The target, a DUF2283 domain-containing protein from the Microgenomates group: MKTKIEYEKKDDVLMIWFSQKKIDFAEQEGDAIMHFSKKNEPVLLEILDASKFLKETSKTLPLQVKQQIFSS

The starting binder, a nanobody (VHH): EVQLVESGGGLVQPGGSLTLSCAASGFTFSSRSMAWYRQAPGKKRELVAGIRYKGSADYMDSVKGRFTISRDNAKNSVYLQMNSLRAEDTAVYYCAREFIQGRYDIDNVDSWGQGTLVTVSS

Computed backbone of the complex, before any changes:
Amino acid sequence: MKTKIEYEKKDDVLMIWFSQKKIDFAEQEGDAIMHFSKKNEPVLLEILDASKFLKETSKTLPLQVKQQIFSS
Amino acid sequence: EVQLVESGGGLVQPGGSLTLSCAASGFTFSSRSMAWYRQAPGKKRELVAGIRYKGSADYMDSVKGRFTISRDNAKNSVYLQMNSLRAEDTAVYYCAREFIQGRYDIDNVDSWGQGTLVTVSS
């Protein structure tokens, strides 16, 4: 299944969707919130303060995502 | 354990003001979107206002210009300032934590408070 990457510029949140299943619970570690289905399958990863995170890991992101984050 | 505790409800005359507070514990408050919902007798629970972790706010149309949602991350608290209150604002008000940032949908709520009653009556 293909992941889908979205960036919410207003709140500086990177969203990585792993499925379209219903979210049942979430776990947070630092600036990362992972959302799971009822069957413990990953659904959505949110990364807060994403521009800081992306600067540190920029080699792994699609160019269009980098351009949206770093063009101000 | 996630806990959301509302306070500040009460009886107020039309045109009056109240401030609701929601004290949060058991999670990283500064990283989560929060919301106020309300439920009048015999009606469905509805969104009143939401606030994103960075502080931007969204309101239902009927409360725009009268209500203000805010947060204080140092106190792990969300507030709802209610001005120019009307009889139709009478409801139990609930504090909520949302799953997905910036989505304010009752199905996106992962945690609810116990509610605080607001009565607007002459």

The site lies mostly on the target's strands. It combines hydrophobic residues (Val13, Met15, Trp17, Ile23, Leu44, Leu48) with acidic ones (Asp11, Asp12, Asp24, Glu46, Asp49) and a loop lysine, Lys10. All structures and outcomes here are computed predictions, untested by experiment. Numbering is sequential along each chain, and every substitution is in the binder.

Problem: Binder Tyr53, in CDR2, touches target Asp11, Val13 and Leu48 and hydrogen-bonds to the Asp11 and Asp49 backbones. Binder Phe99, in CDR3, lies against target Ile23 through Ala26 and His35. Is Tyr53Trp+Phe99Tyr predicted to bind better or worse than the start?

Solution: Worse. No reliable pose emerges, so either enlarged side chain could be responsible.

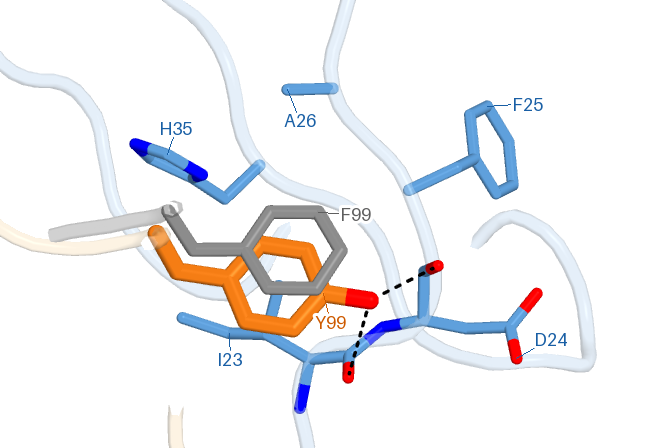
Phe99Tyr beside target Ile23, Phe25 and His35, with the old side chain gray, the new one orange and target residues blue. Only one of the repeated predictions is pictured each time, with dashes for its possible hydrogen bonds; only those that persist from model to model count as bonds in the text.

Problem: Binder Ile100, in CDR3, rests on target Ile23 and Leu44. Is predicted binding preserved, improved or reduced by Ile100His?

Solution: Reduced. The new contacts are uncertain, but a polar ring probably suits this hydrophobic patch poorly.

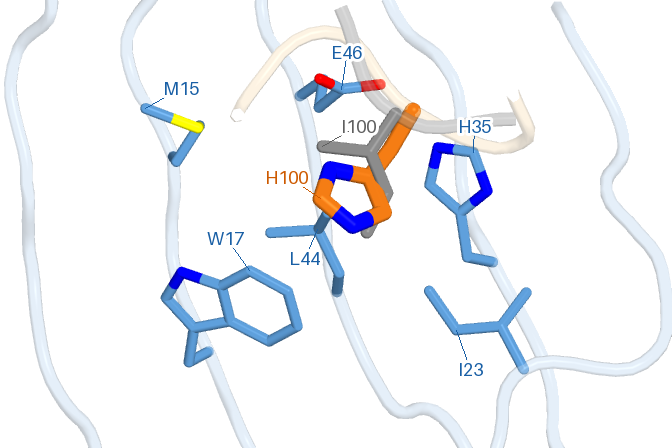
Ile100His among target Trp17, Ile23 and Leu44.

Problem: Binder Arg52 forms a salt bridge with target Asp11 but sits against the like-charged Lys10, while binder Arg103 grazes target Trp17. Does Arg52Lys+Arg103Ile destabilize the modelled complex?

Solution: Yes, and the binder cannot be placed with confidence. Keeping the charge at position 52 does not suffice in this pair.

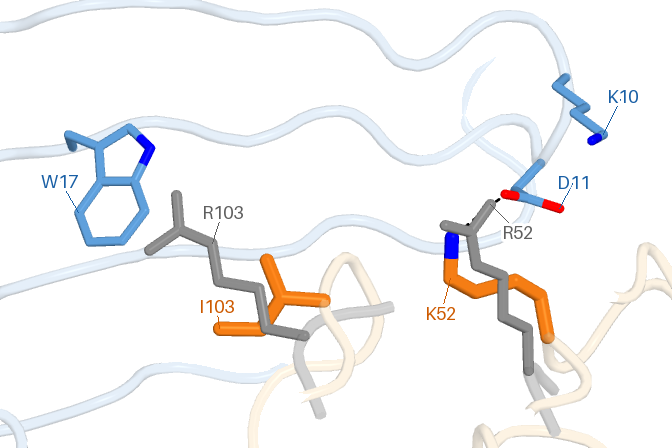
Arg52Lys+Arg103Ile with target Lys10, Asp11 and Trp17.

Problem: Tyr53Val+Ile100Leu replaces the ring on target Val13 and Leu48 and reshapes the side chain on Ile23 and Leu44. Is better or worse binding expected?

Solution: Worse, with no dependable pose. Both replacements are hydrophobic, so shape may matter as well as oiliness.

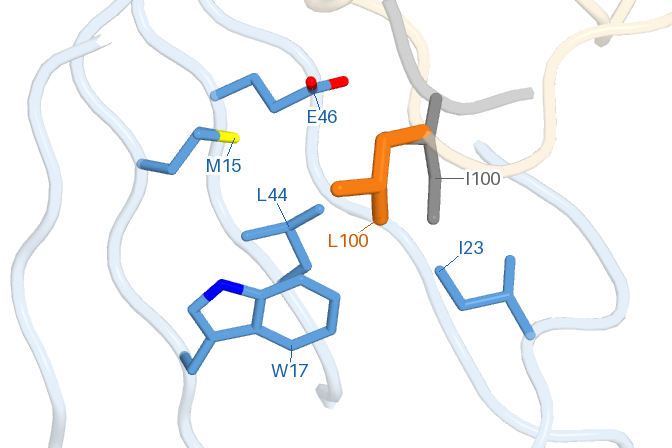
Ile100Leu near target Met15, Ile23 and Leu44.

Problem: Binder Arg32, in CDR1, brushes target Gln28 and Ile33, and binder Tyr53 bonds to the target backbone. What does Arg32Ser+Tyr53His do to predicted binding?

Solution: It reduces it. The placement is uncertain, and the two effects cannot be separated.

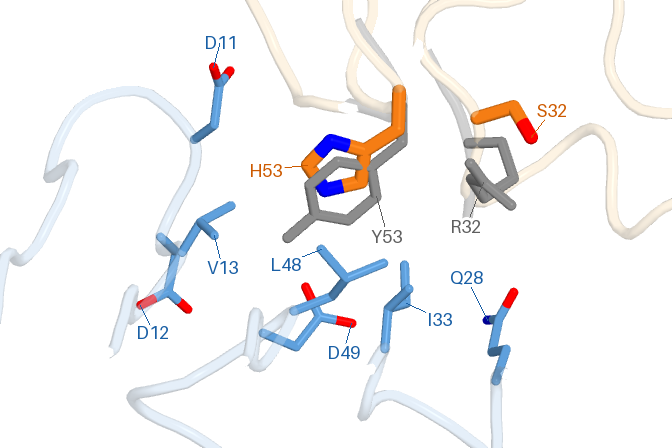
Arg32Ser+Tyr53His with target Asp11, Gln28, Ile33 and Leu48.

Problem: Tyr53Asn+Ser56Gln replaces the ring on target Val13 and Leu48 and a CDR2 serine that skims Lys10 and Asp11. Is the computed association less stable?

Solution: Yes. Lost hydrophobic contact may contribute, though there is no trustworthy pose to show it.

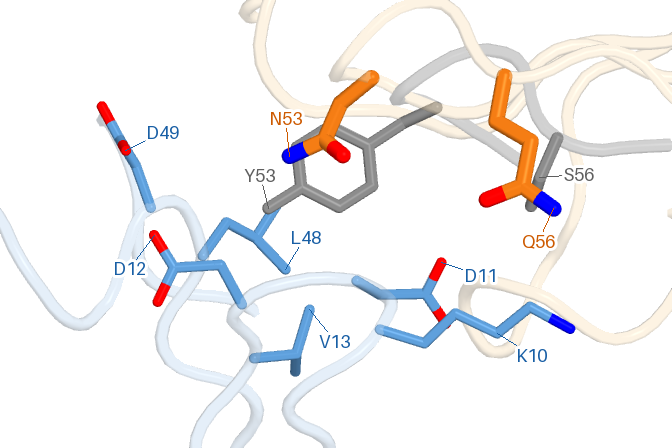
Tyr53Asn+Ser56Gln with target Lys10, Asp11, Val13 and Leu48.

Problem: Binder Thr28, in CDR1, only just reaches target Gln28. Is Thr28Ile predicted to bind better or worse than the start?

Solution: Neither; it is about the same and is not kept. Isoleucine sits more fully against target Gln28, but covering this polar side chain apparently adds little.

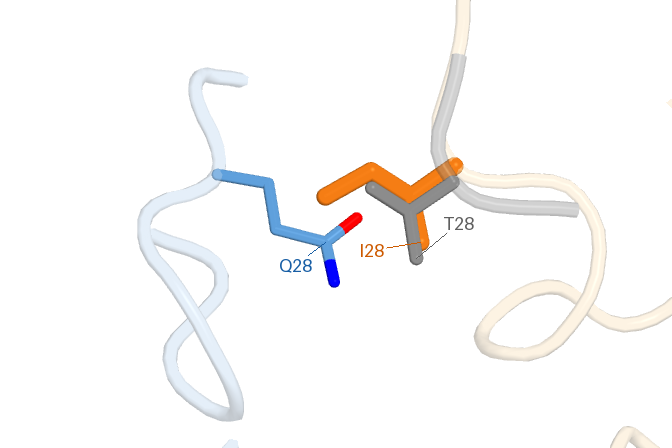
Thr28Ile beside target Gln28.

Problem: Tyr53Phe removes only the hydroxyl from a residue bonded to the backbones of target Asp11 and Asp49. Is modelled binding preserved?

Solution: No, it is reduced, and the pose becomes uncertain. In this setting, a ring at position 53 seems to depend on its hydrogen bonds.

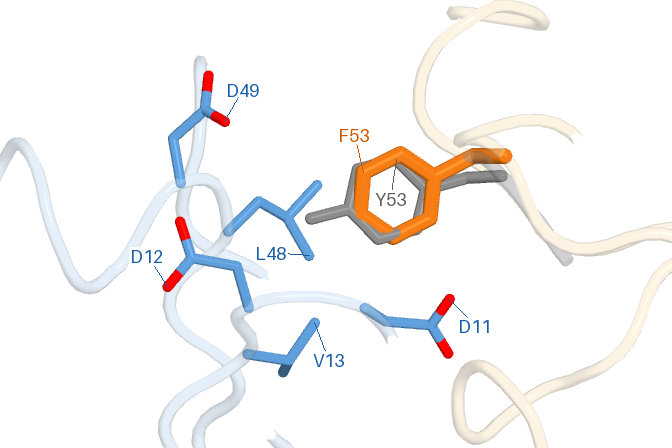
Tyr53Phe among target Asp11, Val13, Leu48 and Asp49.

Problem: Binder Ser56 lightly touches target Lys10 and Asp11, and binder Ile100 contacts target Ile23 and Leu44. Does Ser56Phe+Ile100Lys weaken the predicted association?

Solution: Yes. No firm pose results, but the cost of burying a charge among hydrophobic residues is a plausible cause.

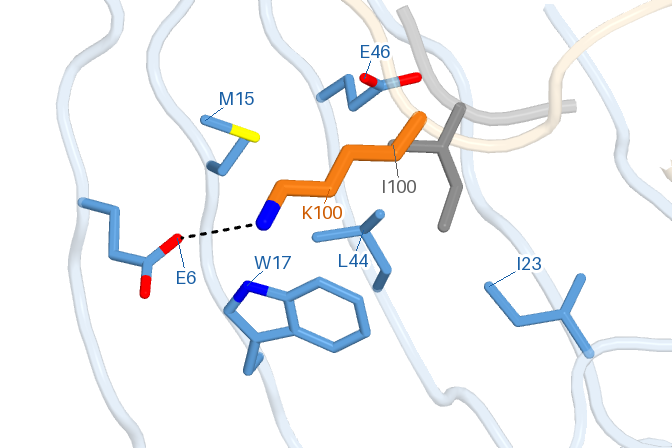
Ile100Lys near target Trp17, Ile23, Leu44 and Glu46.

Problem: Binder Lys54 forms salt bridges with target Asp12 and Asp49, while binder Ile100 occupies the hydrophobic patch. Is Lys54Tyr+Ile100Arg expected to bind better or worse?

Solution: Worse, so the start remains the best design so far. The contacts are unresolved; losing a paired charge and adding one at the patch could each hurt.

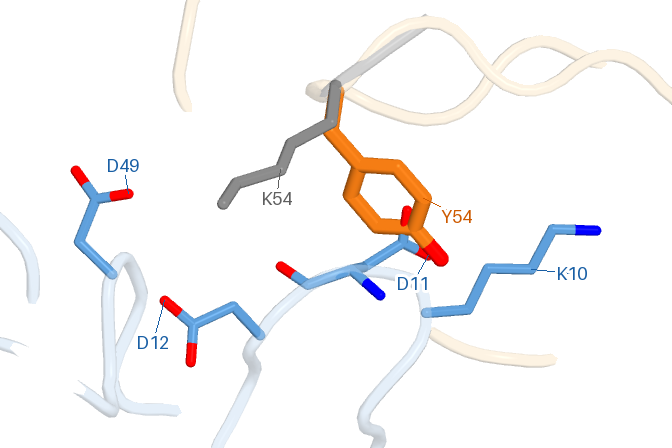
Lys54Tyr laid onto the earlier design's pose, with target Asp11, Asp12 and Asp49.

Problem: Binder Phe99 covers target Ile23 through Ala26 and His35, and its backbone hydrogen-bonds to that histidine. Does Phe99Arg preserve, improve or reduce predicted binding?

Solution: It improves it and is carried forward. Arg99 keeps the contact with target Ile23 and hydrogen-bonds to the Asp24 backbone. A flexible side chain may fit here more easily than a ring.

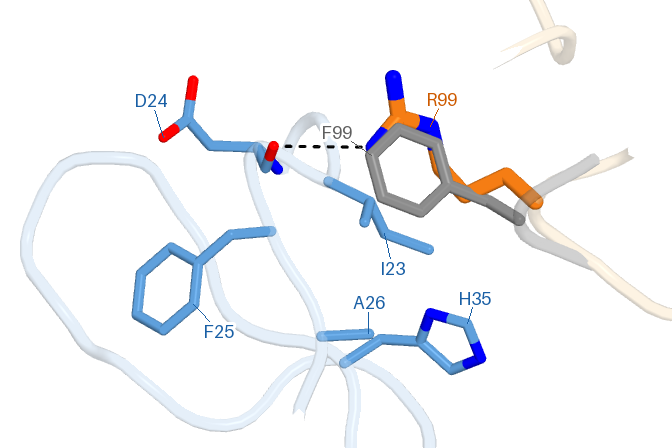
Phe99Arg beside target Ile23, Asp24 and His35.

Problem: Binder Ile100 now meets target Trp17 as well as Ile23 and Leu44, and binder Tyr53 still lies on target Val13 and Leu48. Does Tyr53Ala+Ile100Val make the modelled complex less stable?

Solution: Yes, and no clear pose remains. Shortening both side chains may leave too little surface in contact.

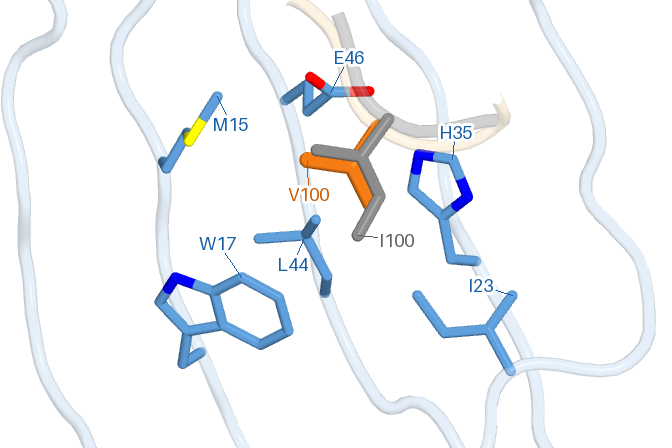
Ile100Val among target Trp17, Ile23 and Leu44.

Problem: Ile100Trp enlarges the side chain on target Trp17, Ile23 and Leu44. Is it predicted to bind better or worse than the best design so far?

Solution: Worse. Tryptophan touches target Met15, Trp17 and Leu44 but leaves Ile23, and binder Arg99 loses its bond to target Asp24. The bulk probably shifts CDR3, and new contacts elsewhere with target Val13 and Gln28 do not compensate.

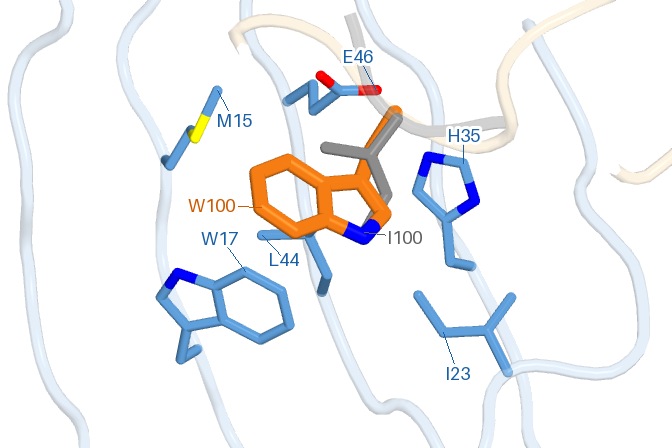
Ile100Trp among target Met15, Trp17, Ile23 and Leu44.

Problem: Binder Arg52 now pairs with target Glu8 and Asp11 while pressing on Lys10, which binder Ser56 grazes. How does predicted binding respond to Arg52Gly+Ser56Tyr?

Solution: It improves greatly, and both substitutions are carried forward. Gly52 hardly reaches target Asp11, and Tyr56 lies against target Lys10. Binder Tyr53 gains a bond to the target Asp12 backbone, and binder Lys54 shifts its packing from target Asp11 to Asp12. Relief of crowding and repulsion at target Lys10 may outweigh the lost salt bridges, though neither substitution is tested alone.

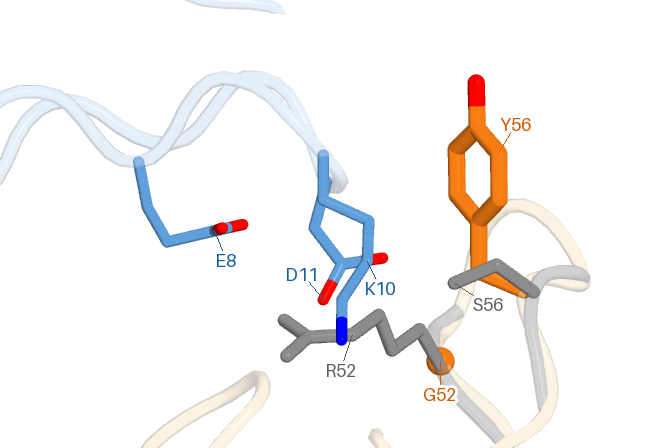
Arg52Gly+Ser56Tyr with target Glu8, Lys10 and Asp11.

Problem: Binder Tyr53 bonds to the backbones of target Asp11, Asp12 and Asp49 and touches Val13 and Leu48, while binder Tyr56 leans on target Lys10. Does Tyr53Ile+Tyr56Ser destabilize the computed association?

Solution: No, it is predicted to be more stable, and this becomes the best design so far. Binder Ile53 and Lys54 both contact target Asp11 and hydrogen-bond to it through their backbones, although the salt bridge to target Asp12 and most of position 56's contact are lost. With glycine at position 52, CDR2 may be free to settle around that aspartate.

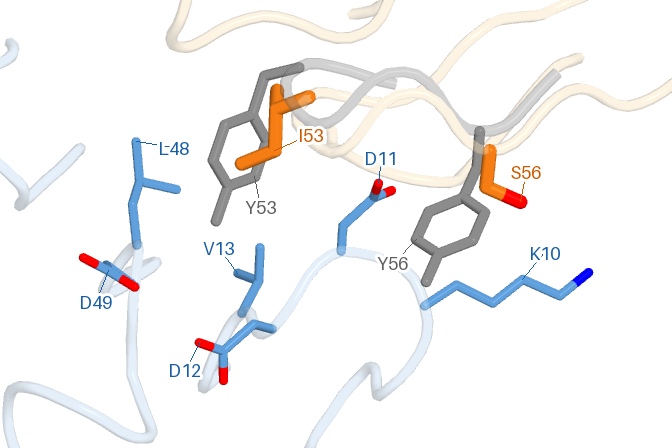
Tyr53Ile+Tyr56Ser with target Lys10, Asp11, Asp12 and Asp49.

Problem: Binder Arg99 touches target Ile23 and bonds to the Asp24 backbone. Is Arg99Met expected to bind better or worse?

Solution: About the same, so arginine stays. Methionine keeps only the contact with target Ile23, suggesting that a long, flexible chain matters more than the charge or hydrogen bond.

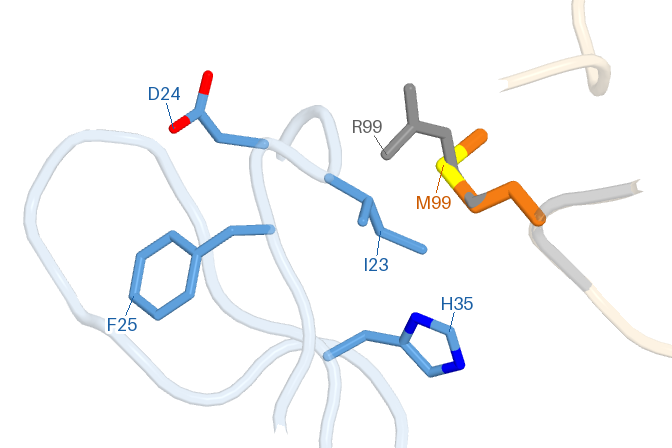
Arg99Met beside target Ile23 and Asp24.

Problem: Binder Ser33 skims target Asp11, and binder Ile100 nestles among target Met15, Trp17, Ile23 and Leu44. Is predicted binding preserved after Ser33Thr+Ile100Arg?

Solution: No, it is sharply reduced, with no reliable pose. A charge in the hydrophobic patch is the likelier cause, though threonine may contribute.

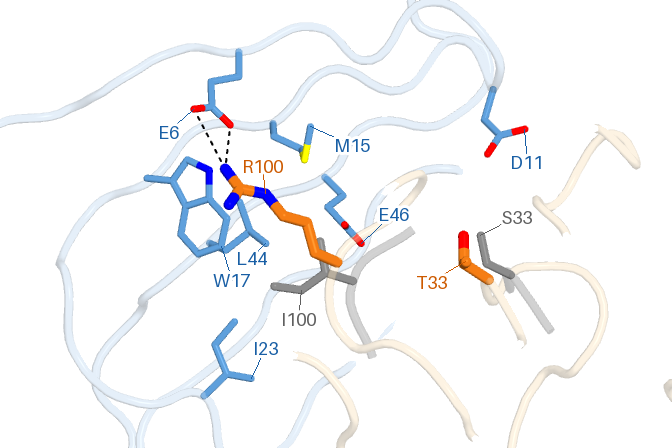
Ser33Thr+Ile100Arg with target Asp11, Met15, Trp17 and Leu44.

Problem: Arg32Val+Ile100Lys changes a residue that brushes target Ile33 and the isoleucine in that same patch. Is the modelled complex less stable?

Solution: Yes, far less. Its geometry is uncertain, but every design with lysine or arginine at position 100 fares worse whatever accompanies it, which points toward that position.

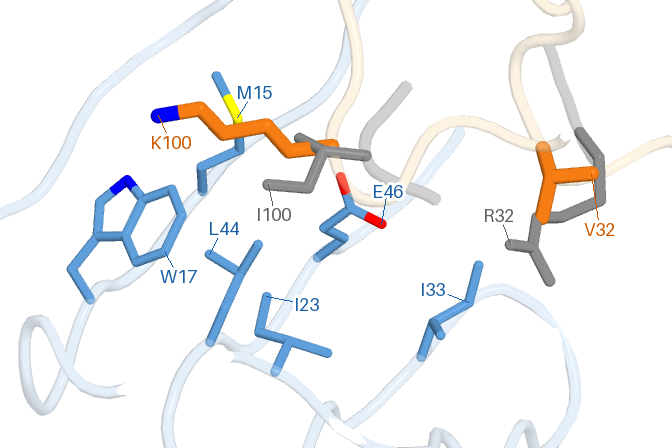
Arg32Val+Ile100Lys with target Trp17, Ile23, Ile33 and Leu44.

Problem: Binder Ser56 makes only glancing contact with target Lys10. Is Ser56Glu predicted to bind better or worse than the best design so far?

Solution: Neither, and serine stays. Glutamate rests against target Lys10 without forming a salt bridge, while binder Lys54 loses its backbone bond to target Asp11. The gain and loss may cancel.

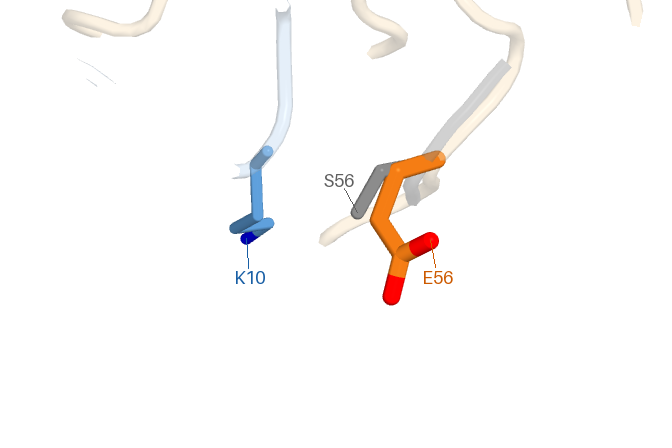
Ser56Glu beside target Lys10.

The best design overall carries Arg52Gly+Tyr53Ile+Phe99Arg and is predicted to bind far better than the start: EVQLVESGGGLVQPGGSLTLSCAASGFTFSSRSMAWYRQAPGKKRELVAGIGIKGSADYMDSVKGRFTISRDNAKNSVYLQMNSLRAEDTAVYYCARERIQGRYDIDNVDSWGQGTLVTVSS

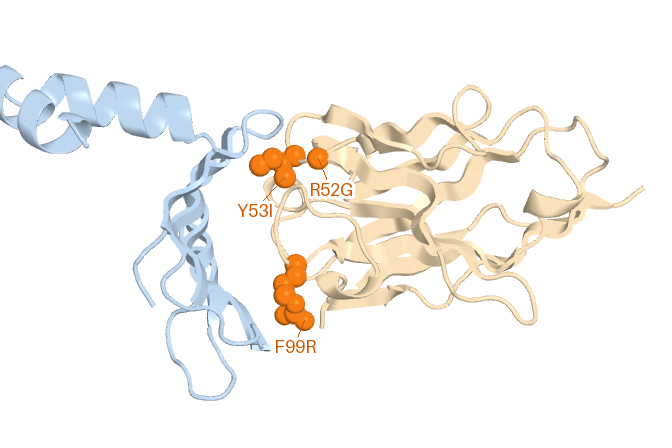
The whole final complex, with the target pale blue, the binder pale orange and side chains that differ from the start as orange spheres.

In CDR3, the predictions favor isoleucine at binder position 100, seated on target Met15, Trp17, Ile23 and Leu44. Beside it they favor a long, flexible residue at 99, arginine or methionine, against target Ile23. In CDR2 they favor Gly52 together with Ile53, with the backbones of 53 and 54 bonding to target Asp11. Position 56 accepts serine or glutamate.

Unchanged polar residues complete the modelled interface, though none is tested alone. Binder Lys54 and Asp58 form salt bridges with target Asp49 and Lys10, respectively, and binder Ser31 and Gln101 hydrogen-bond to target Gln28 and Glu46.

The predictions argue against charged, polar or bulky aromatic side chains at binder position 100. They also disfavor every tested design that replaces binder Tyr53 while Arg52 remains, so those two positions are best chosen together.